Engineer: The target is the putative nitrogen fixation-like protein from Magnetofaba australis.

Target sequence: MIFLTESRYTPQERKSMKVAITSQNRKSVTQHAGKCRNYWLYTVEAGVVVNKELLELPMGQAFHDWPHGQPHPIDGVDLYITASVGQGLRNRLAQNGTHVVITEQTDLELALEEGLASLAAE

Starting minibinder: SFPRFYFESLWREFLRAVERGASRKELRKMLKELIDAVERIRRVIEKGVPIYSEEELRELKRLFEEYERRLEEEIRRYL

Analyst: Every structure and every shift in binding here comes from prediction, not measurement.

Engineer: The first round makes the replacement V44Y in the binder's second helix. What happens?

Analyst: Computed binding goes down. The valine rests against target V48, and with tyrosine the binder has no reliable placement. The ring may be too bulky there. The starting design remains the reference, our best so far.

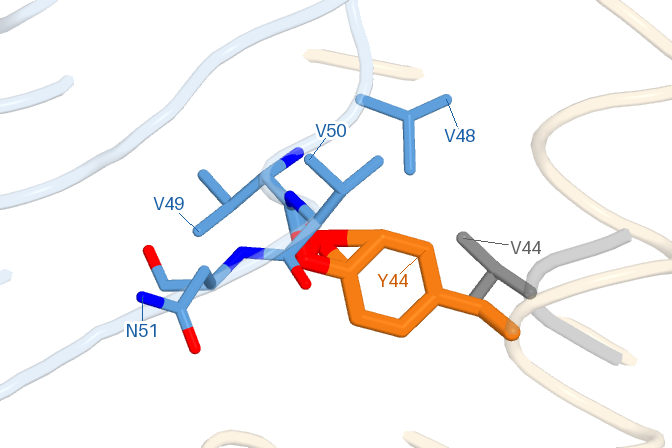
V44Y, with the old side chain in gray, the new one in orange, and target V48, V49, V50 and N51 in blue. Dashes in these pictures mark polar contacts in a single prediction; the discussion ignores those that don't recur across predictions.

Engineer: What about K29Y, R42T and R43D together, on the same helix?

Analyst: The predicted effect is negative. Binder K29 has no lasting contact, R42 grazes target T5, and R43 sits near the like charge of target R14. Aspartate might seem a better neighbor for that arginine, but the variant's pose is uncertain, and no single replacement can be blamed.

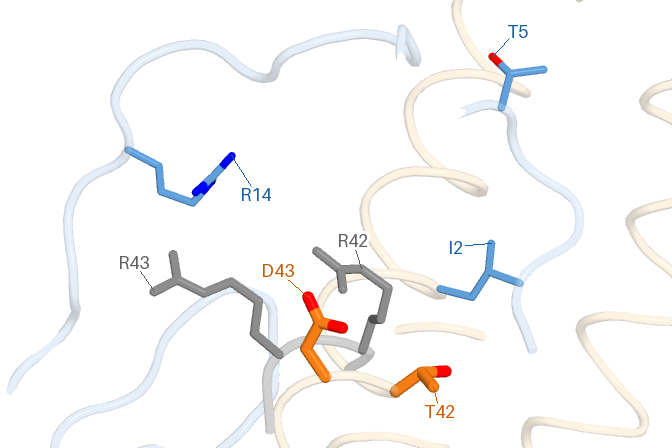
R42T and R43D with target I2, T5 and R14.

Engineer: And R40K, also in the second helix?

Analyst: Computed binding is about unchanged. Like arginine, lysine lies against target E45, A46 and V48 and forms a salt bridge with E45. The close approach to positive target R14 disappears without a clear benefit, so the reference keeps arginine.

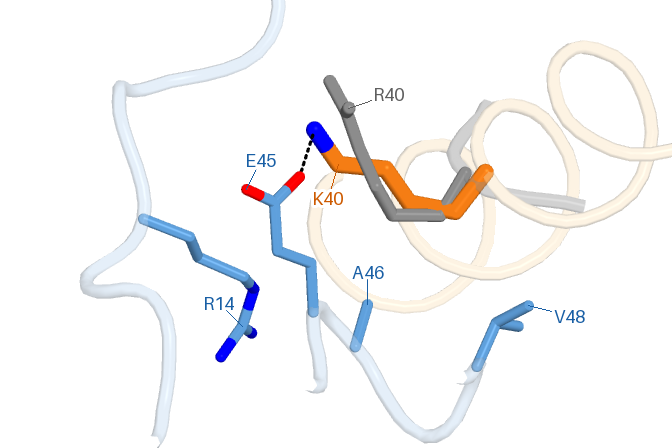
R40K with target R14, E45, A46 and V48.

Engineer: What does Y6V do in the first helix?

Analyst: The modelled interaction gets weaker. Tyrosine covers A46 and G47 in a target loop, while the valine variant finds no dependable pose. Such small residues leave backbone exposed, which a broad ring probably covers better.

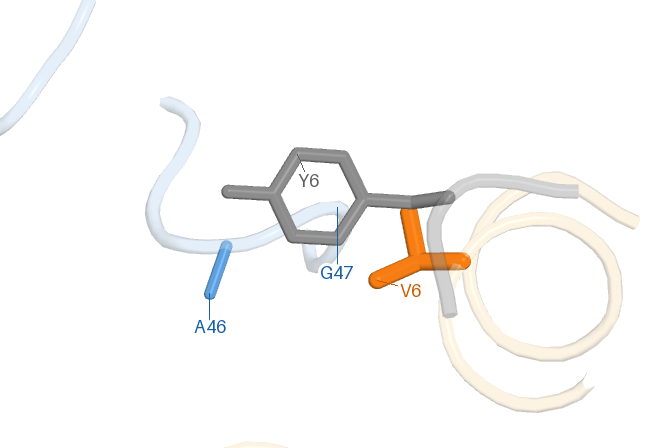
Y6V with target A46 and G47.

Engineer: How does R42Y fare, in the second helix?

Analyst: It comes out ahead in the prediction and becomes the reference. Arginine only brushes target T5, and tyrosine holds no steady contact, so direct contacts don't explain it. A new salt bridge between binder E39 and target R14 suggests an indirect effect.

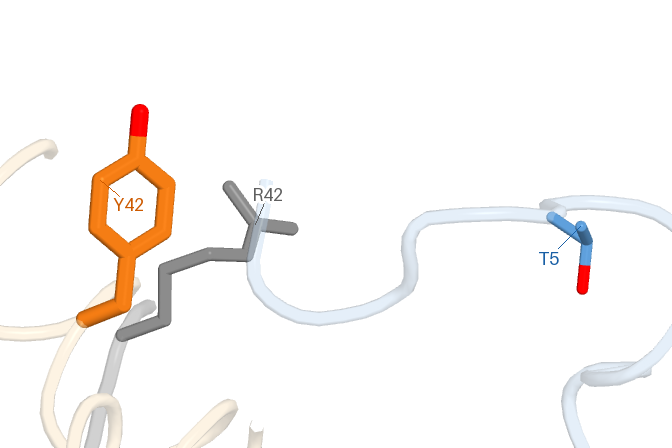
R42Y with target T5.

Engineer: Next is F2A, at the start of the first helix.

Analyst: Computed binding goes down sharply. Phenylalanine lies against target G47 and L116, spanning a loop and a helix. Alanine presumably cannot fill that space, and the binder can no longer be placed with confidence.

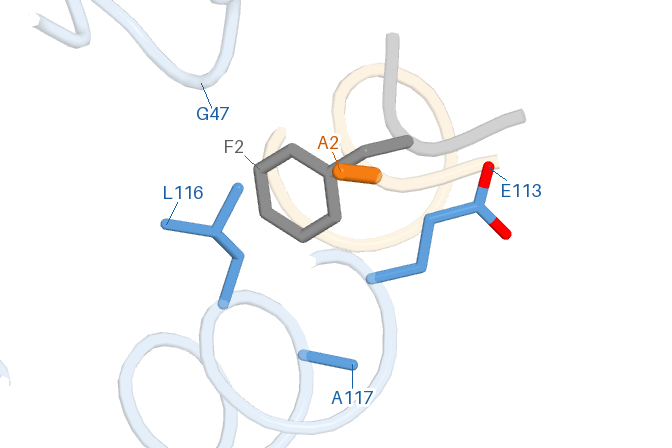
F2A with target G47, E113, L116 and A117.

Engineer: And F2M at the same position?

Analyst: The predicted effect is strongly negative, with no settled pose. Methionine is hydrophobic but flexible, so in this design target G47 and L116 may favor a flat, rigid ring.

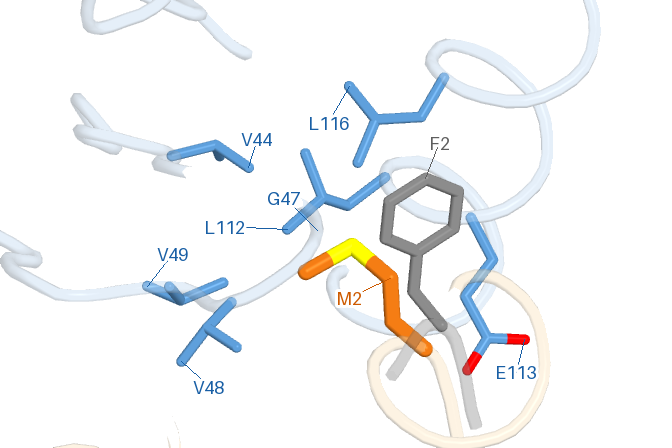
F2M with target V44, G47, V48, V49, L112, E113 and L116.

Engineer: What comes of R28K in the second helix?

Analyst: It comes out behind in the prediction. The arginine has no persistent target contact, lysine keeps its charge, and the variant's placement is unclear. The contacts don't explain this loss.

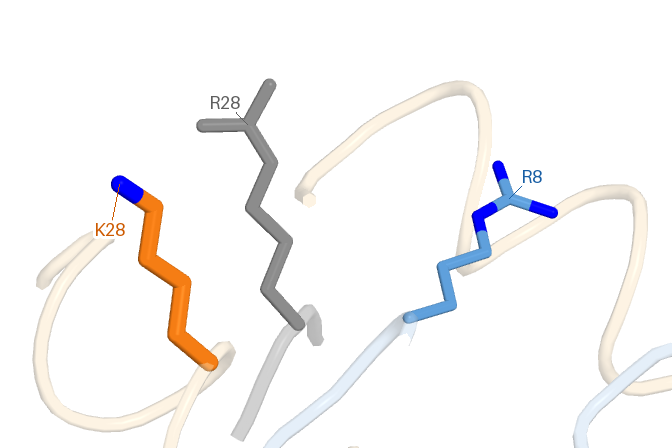
R28K with target R8.

Engineer: Further along that helix, what about A37T?

Analyst: Computed binding goes up, and this becomes the reference. Alanine hardly reaches target A46, whereas threonine hydrogen-bonds to its backbone. A small hydroxyl-bearing side chain suits an exposed loop, and the bond plausibly outweighs the lost contact between binder V44 and target V48.

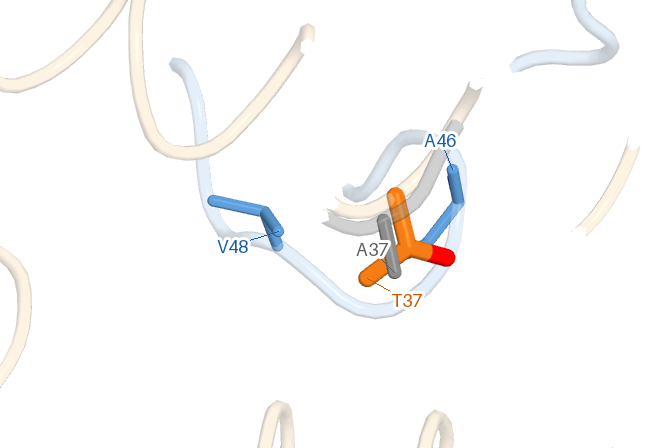
A37T with target A46 and V48.

Engineer: How about K32F, on the same helix?

Analyst: The prediction is about level, so it isn't kept. Lysine skims target Q12, while phenylalanine settles against target Y9. An added aromatic contact need not improve a design.

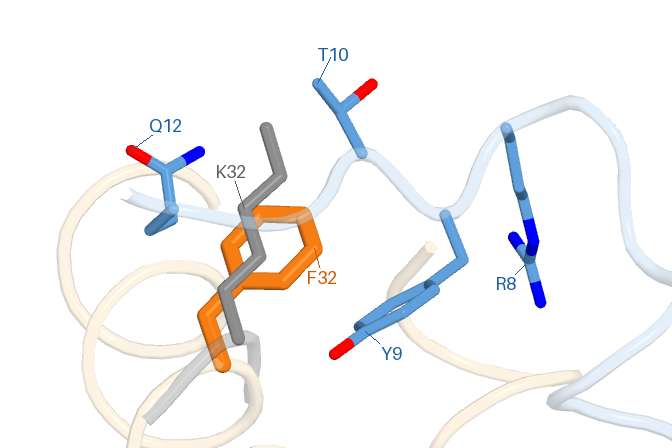
K32F with target R8, Y9, T10 and Q12.

Engineer: What does F2A do on the current reference?

Analyst: The modelled interaction gets much weaker. The ring here touches target G47, L116 and A117, and without it no convincing pose emerges. Binder T37 apparently cannot compensate.

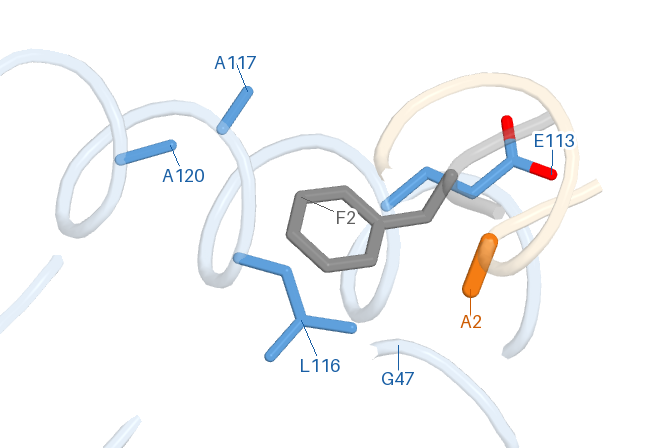
F2A with target G47, E113, L116, A117 and A120.

Engineer: And Y6L, in the first helix?

Analyst: It falls far behind in the prediction, with its placement unresolved. Neither leucine nor valine stands in for tyrosine over target A46 and G47, which suggests that hydrophobicity alone is insufficient.

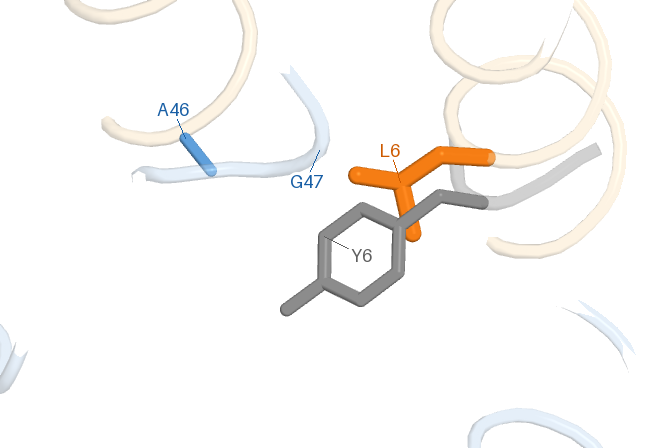
Y6L with target A46 and G47.

Engineer: The next round tries P3G, near the start of that helix.

Analyst: Computed binding drops steeply. Proline sits against target V48, and the glycine variant has no trustworthy pose. Glycine removes the side chain and loosens the backbone, and either could matter.

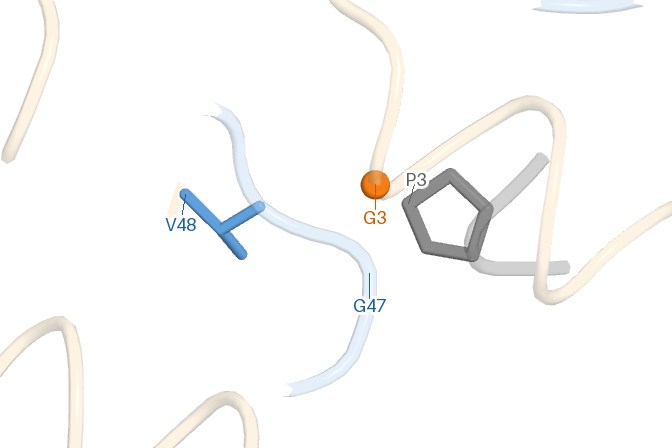
P3G with target G47 and V48.

Engineer: What about P3L with K32A in the second helix and L79A at the binder's tail?

Analyst: The predicted effect is heavily negative, and the pose is doubtful. Binder K32 and L79 only graze target Q12 and R8, respectively. Losing proline against target V48 is a plausible cause, given P3G, but this round doesn't isolate it.

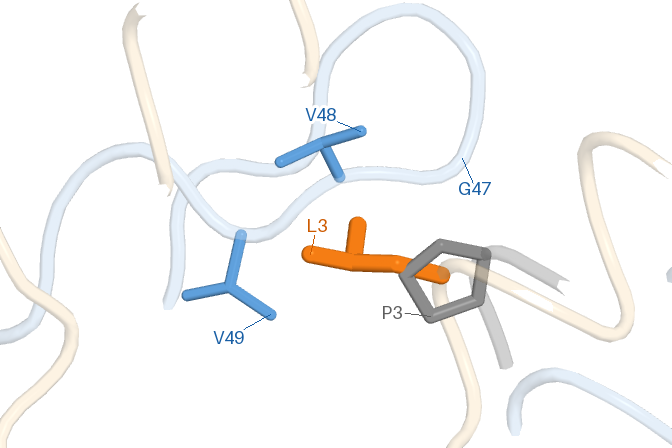
P3L, laid onto the earlier design's pose, with target G47, V48 and V49.

Engineer: How do F5W in the first helix and I35R and R40E in the second fare together?

Analyst: The modelled interaction weakens greatly, leaving no reliable arrangement. In the reference, binder F5 touches target A117, I35 meets target L4 and Y9, and R40 pairs with target E45. Extra bulk, a charge in a hydrophobic contact, or two acids side by side could each contribute.

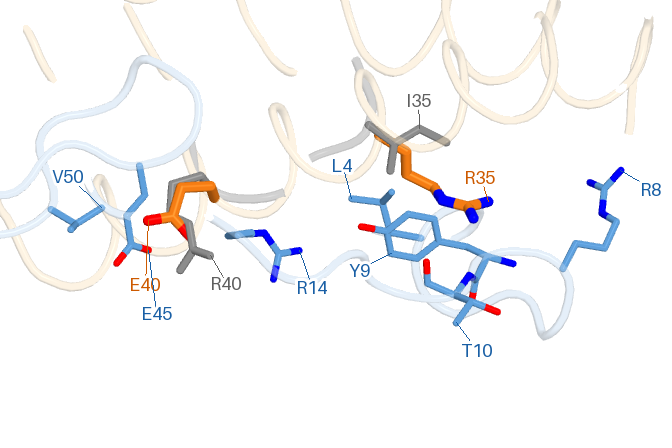
R40E and I35R, laid onto the earlier design's pose, with target residues including L4, Y9, R14 and E45.

Engineer: And E33D and R40Y in the second helix, with E68D in the third?

Analyst: That set comes out far behind in the prediction. Binder E33 has no stable contact, R40 lies along target E45, V48 and V50, and E68 touches target F3. Tyrosine might crowd that target strand, but with combined replacements and an uncertain pose, the cause stays open.

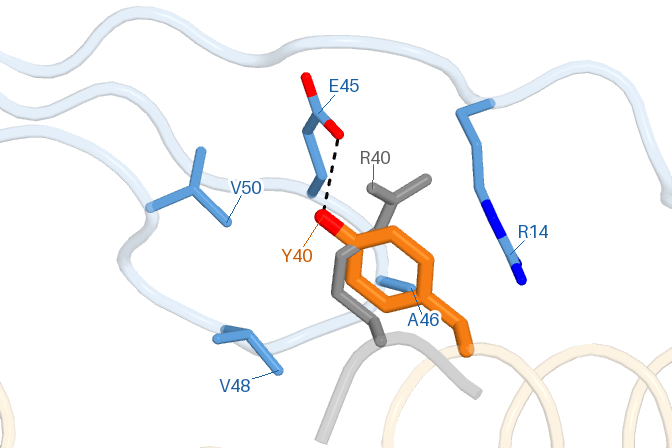
R40Y with target R14, E45, A46, V48 and V50.

Engineer: What happens with F2A, S9V and E13N, all in the first helix?

Analyst: The modelled interaction gets stronger, and all three enter the reference. Binder A2 gives up the ring's packing but makes a backbone hydrogen bond to target E113, as does binder S1. Binder positions 9 and 13 previously had no steady contact. Now valine meets target A117, A120 and A121, and asparagine hydrogen-bonds to the backbone of A120. Binder F5 and Y6 gain contacts with target E113 and L116, respectively, while binder I51 loses target K52.

Since F2A alone sharply lowers computed binding, the longer grip on the target's helix probably makes the ring dispensable, though the contributions can't be separated.

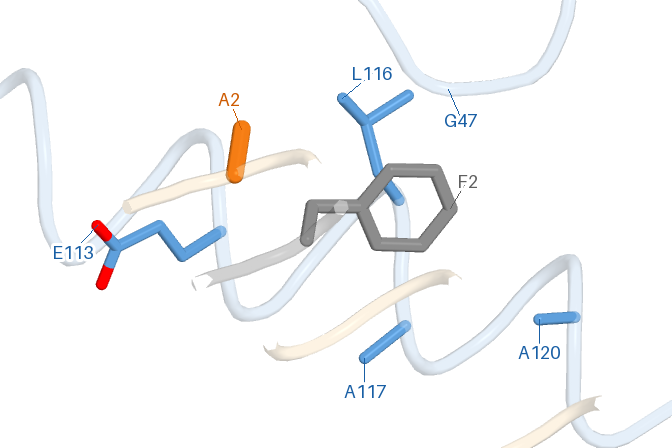
F2A with target G47, E113, L116, A117 and A120.

Engineer: What about R40A, in the second helix?

Analyst: The predicted effect is positive, and it is carried forward. Alanine still touches target E45 and V48, and binder R43 takes over the salt bridge to E45. Position 40 loses contact with target R14 and V50, and binder V9 with target A117. Less repulsion from R14 may help, but lysine also avoided that approach without a gain in the starting design, so small size may matter too.

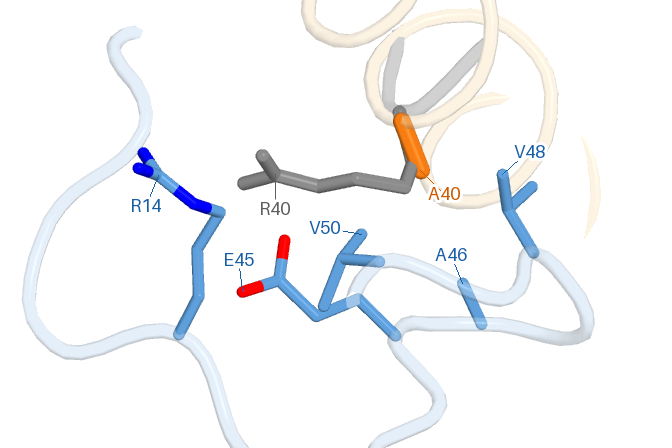
R40A with target R14, E45, A46, V48 and V50.

Engineer: And F5V in the first helix, with K32F and Y42R in the second?

Analyst: Computed binding goes up, making this the reference. Binder V5 keeps the contact with target E113 and adds A117, which binder V9 also regains. Binder F32 lies against target R8, where lysine had no steady partner, and restoring binder R42 gives up tyrosine's contact with target M1. Also lost are binder A2's bond to target E113, P3's contact with target V48, and E39's with target Y9.

Valine may let the helices fit more closely, but no replacement can take sole credit. In earlier designs, K32F alone was neutral and tyrosine was favored at position 42.

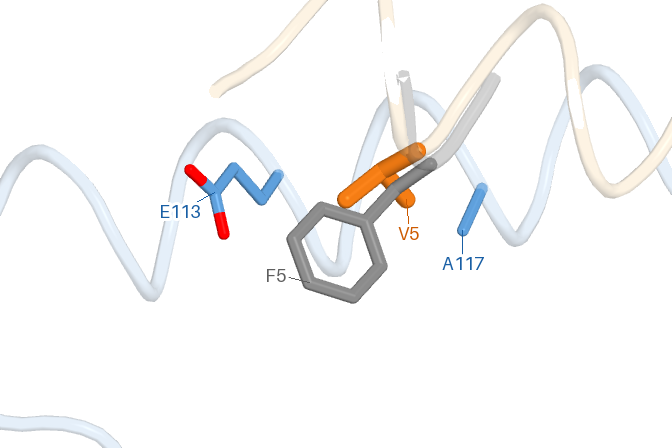
F5V with target E113 and A117.

Engineer: Which design is best overall?

Analyst: That one, carrying F2A, F5V, S9V, E13N, K32F, A37T and R40A. It comes out far ahead of the start in the prediction, with a confidently modelled interface.

Final sequence: SAPRVYFEVLWRNFLRAVERGASRKELRKMLFELIDTVEAIRRVIEKGVPIYSEEELRELKRLFEEYERRLEEEIRRYL

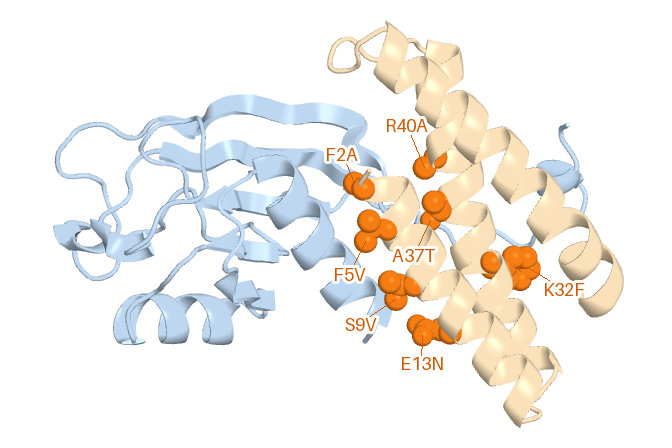
The final complex, with the target in pale blue, the binder in pale orange, and side chains that differ from the start as orange spheres.

Engineer: What does this target want from a binder?

Analyst: The predictions favor tyrosine at binder position 6, covering target A46, G47, L116 and A120. As a group, they favor compact hydrophobic residues at 5 and 9 against the target's alanine-rich helix, with asparagine at 13 bonding to its backbone. In the binder's second helix they favor threonine at 37 for the backbone of target A46, and alanine at 40 with arginine at 43 pairing with target E45. The binder's loop residues I51 and Y52 hold the target strand around V49 in both the starting and final designs, though neither is varied.

The predictions disfavor valine or leucine at binder position 6, tyrosine at 44, glycine at 3, and removing the ring at 2 without added contacts further along that helix. Glutamate or tyrosine at 40 and arginine at 35 are suspect too, but appear only alongside other replacements.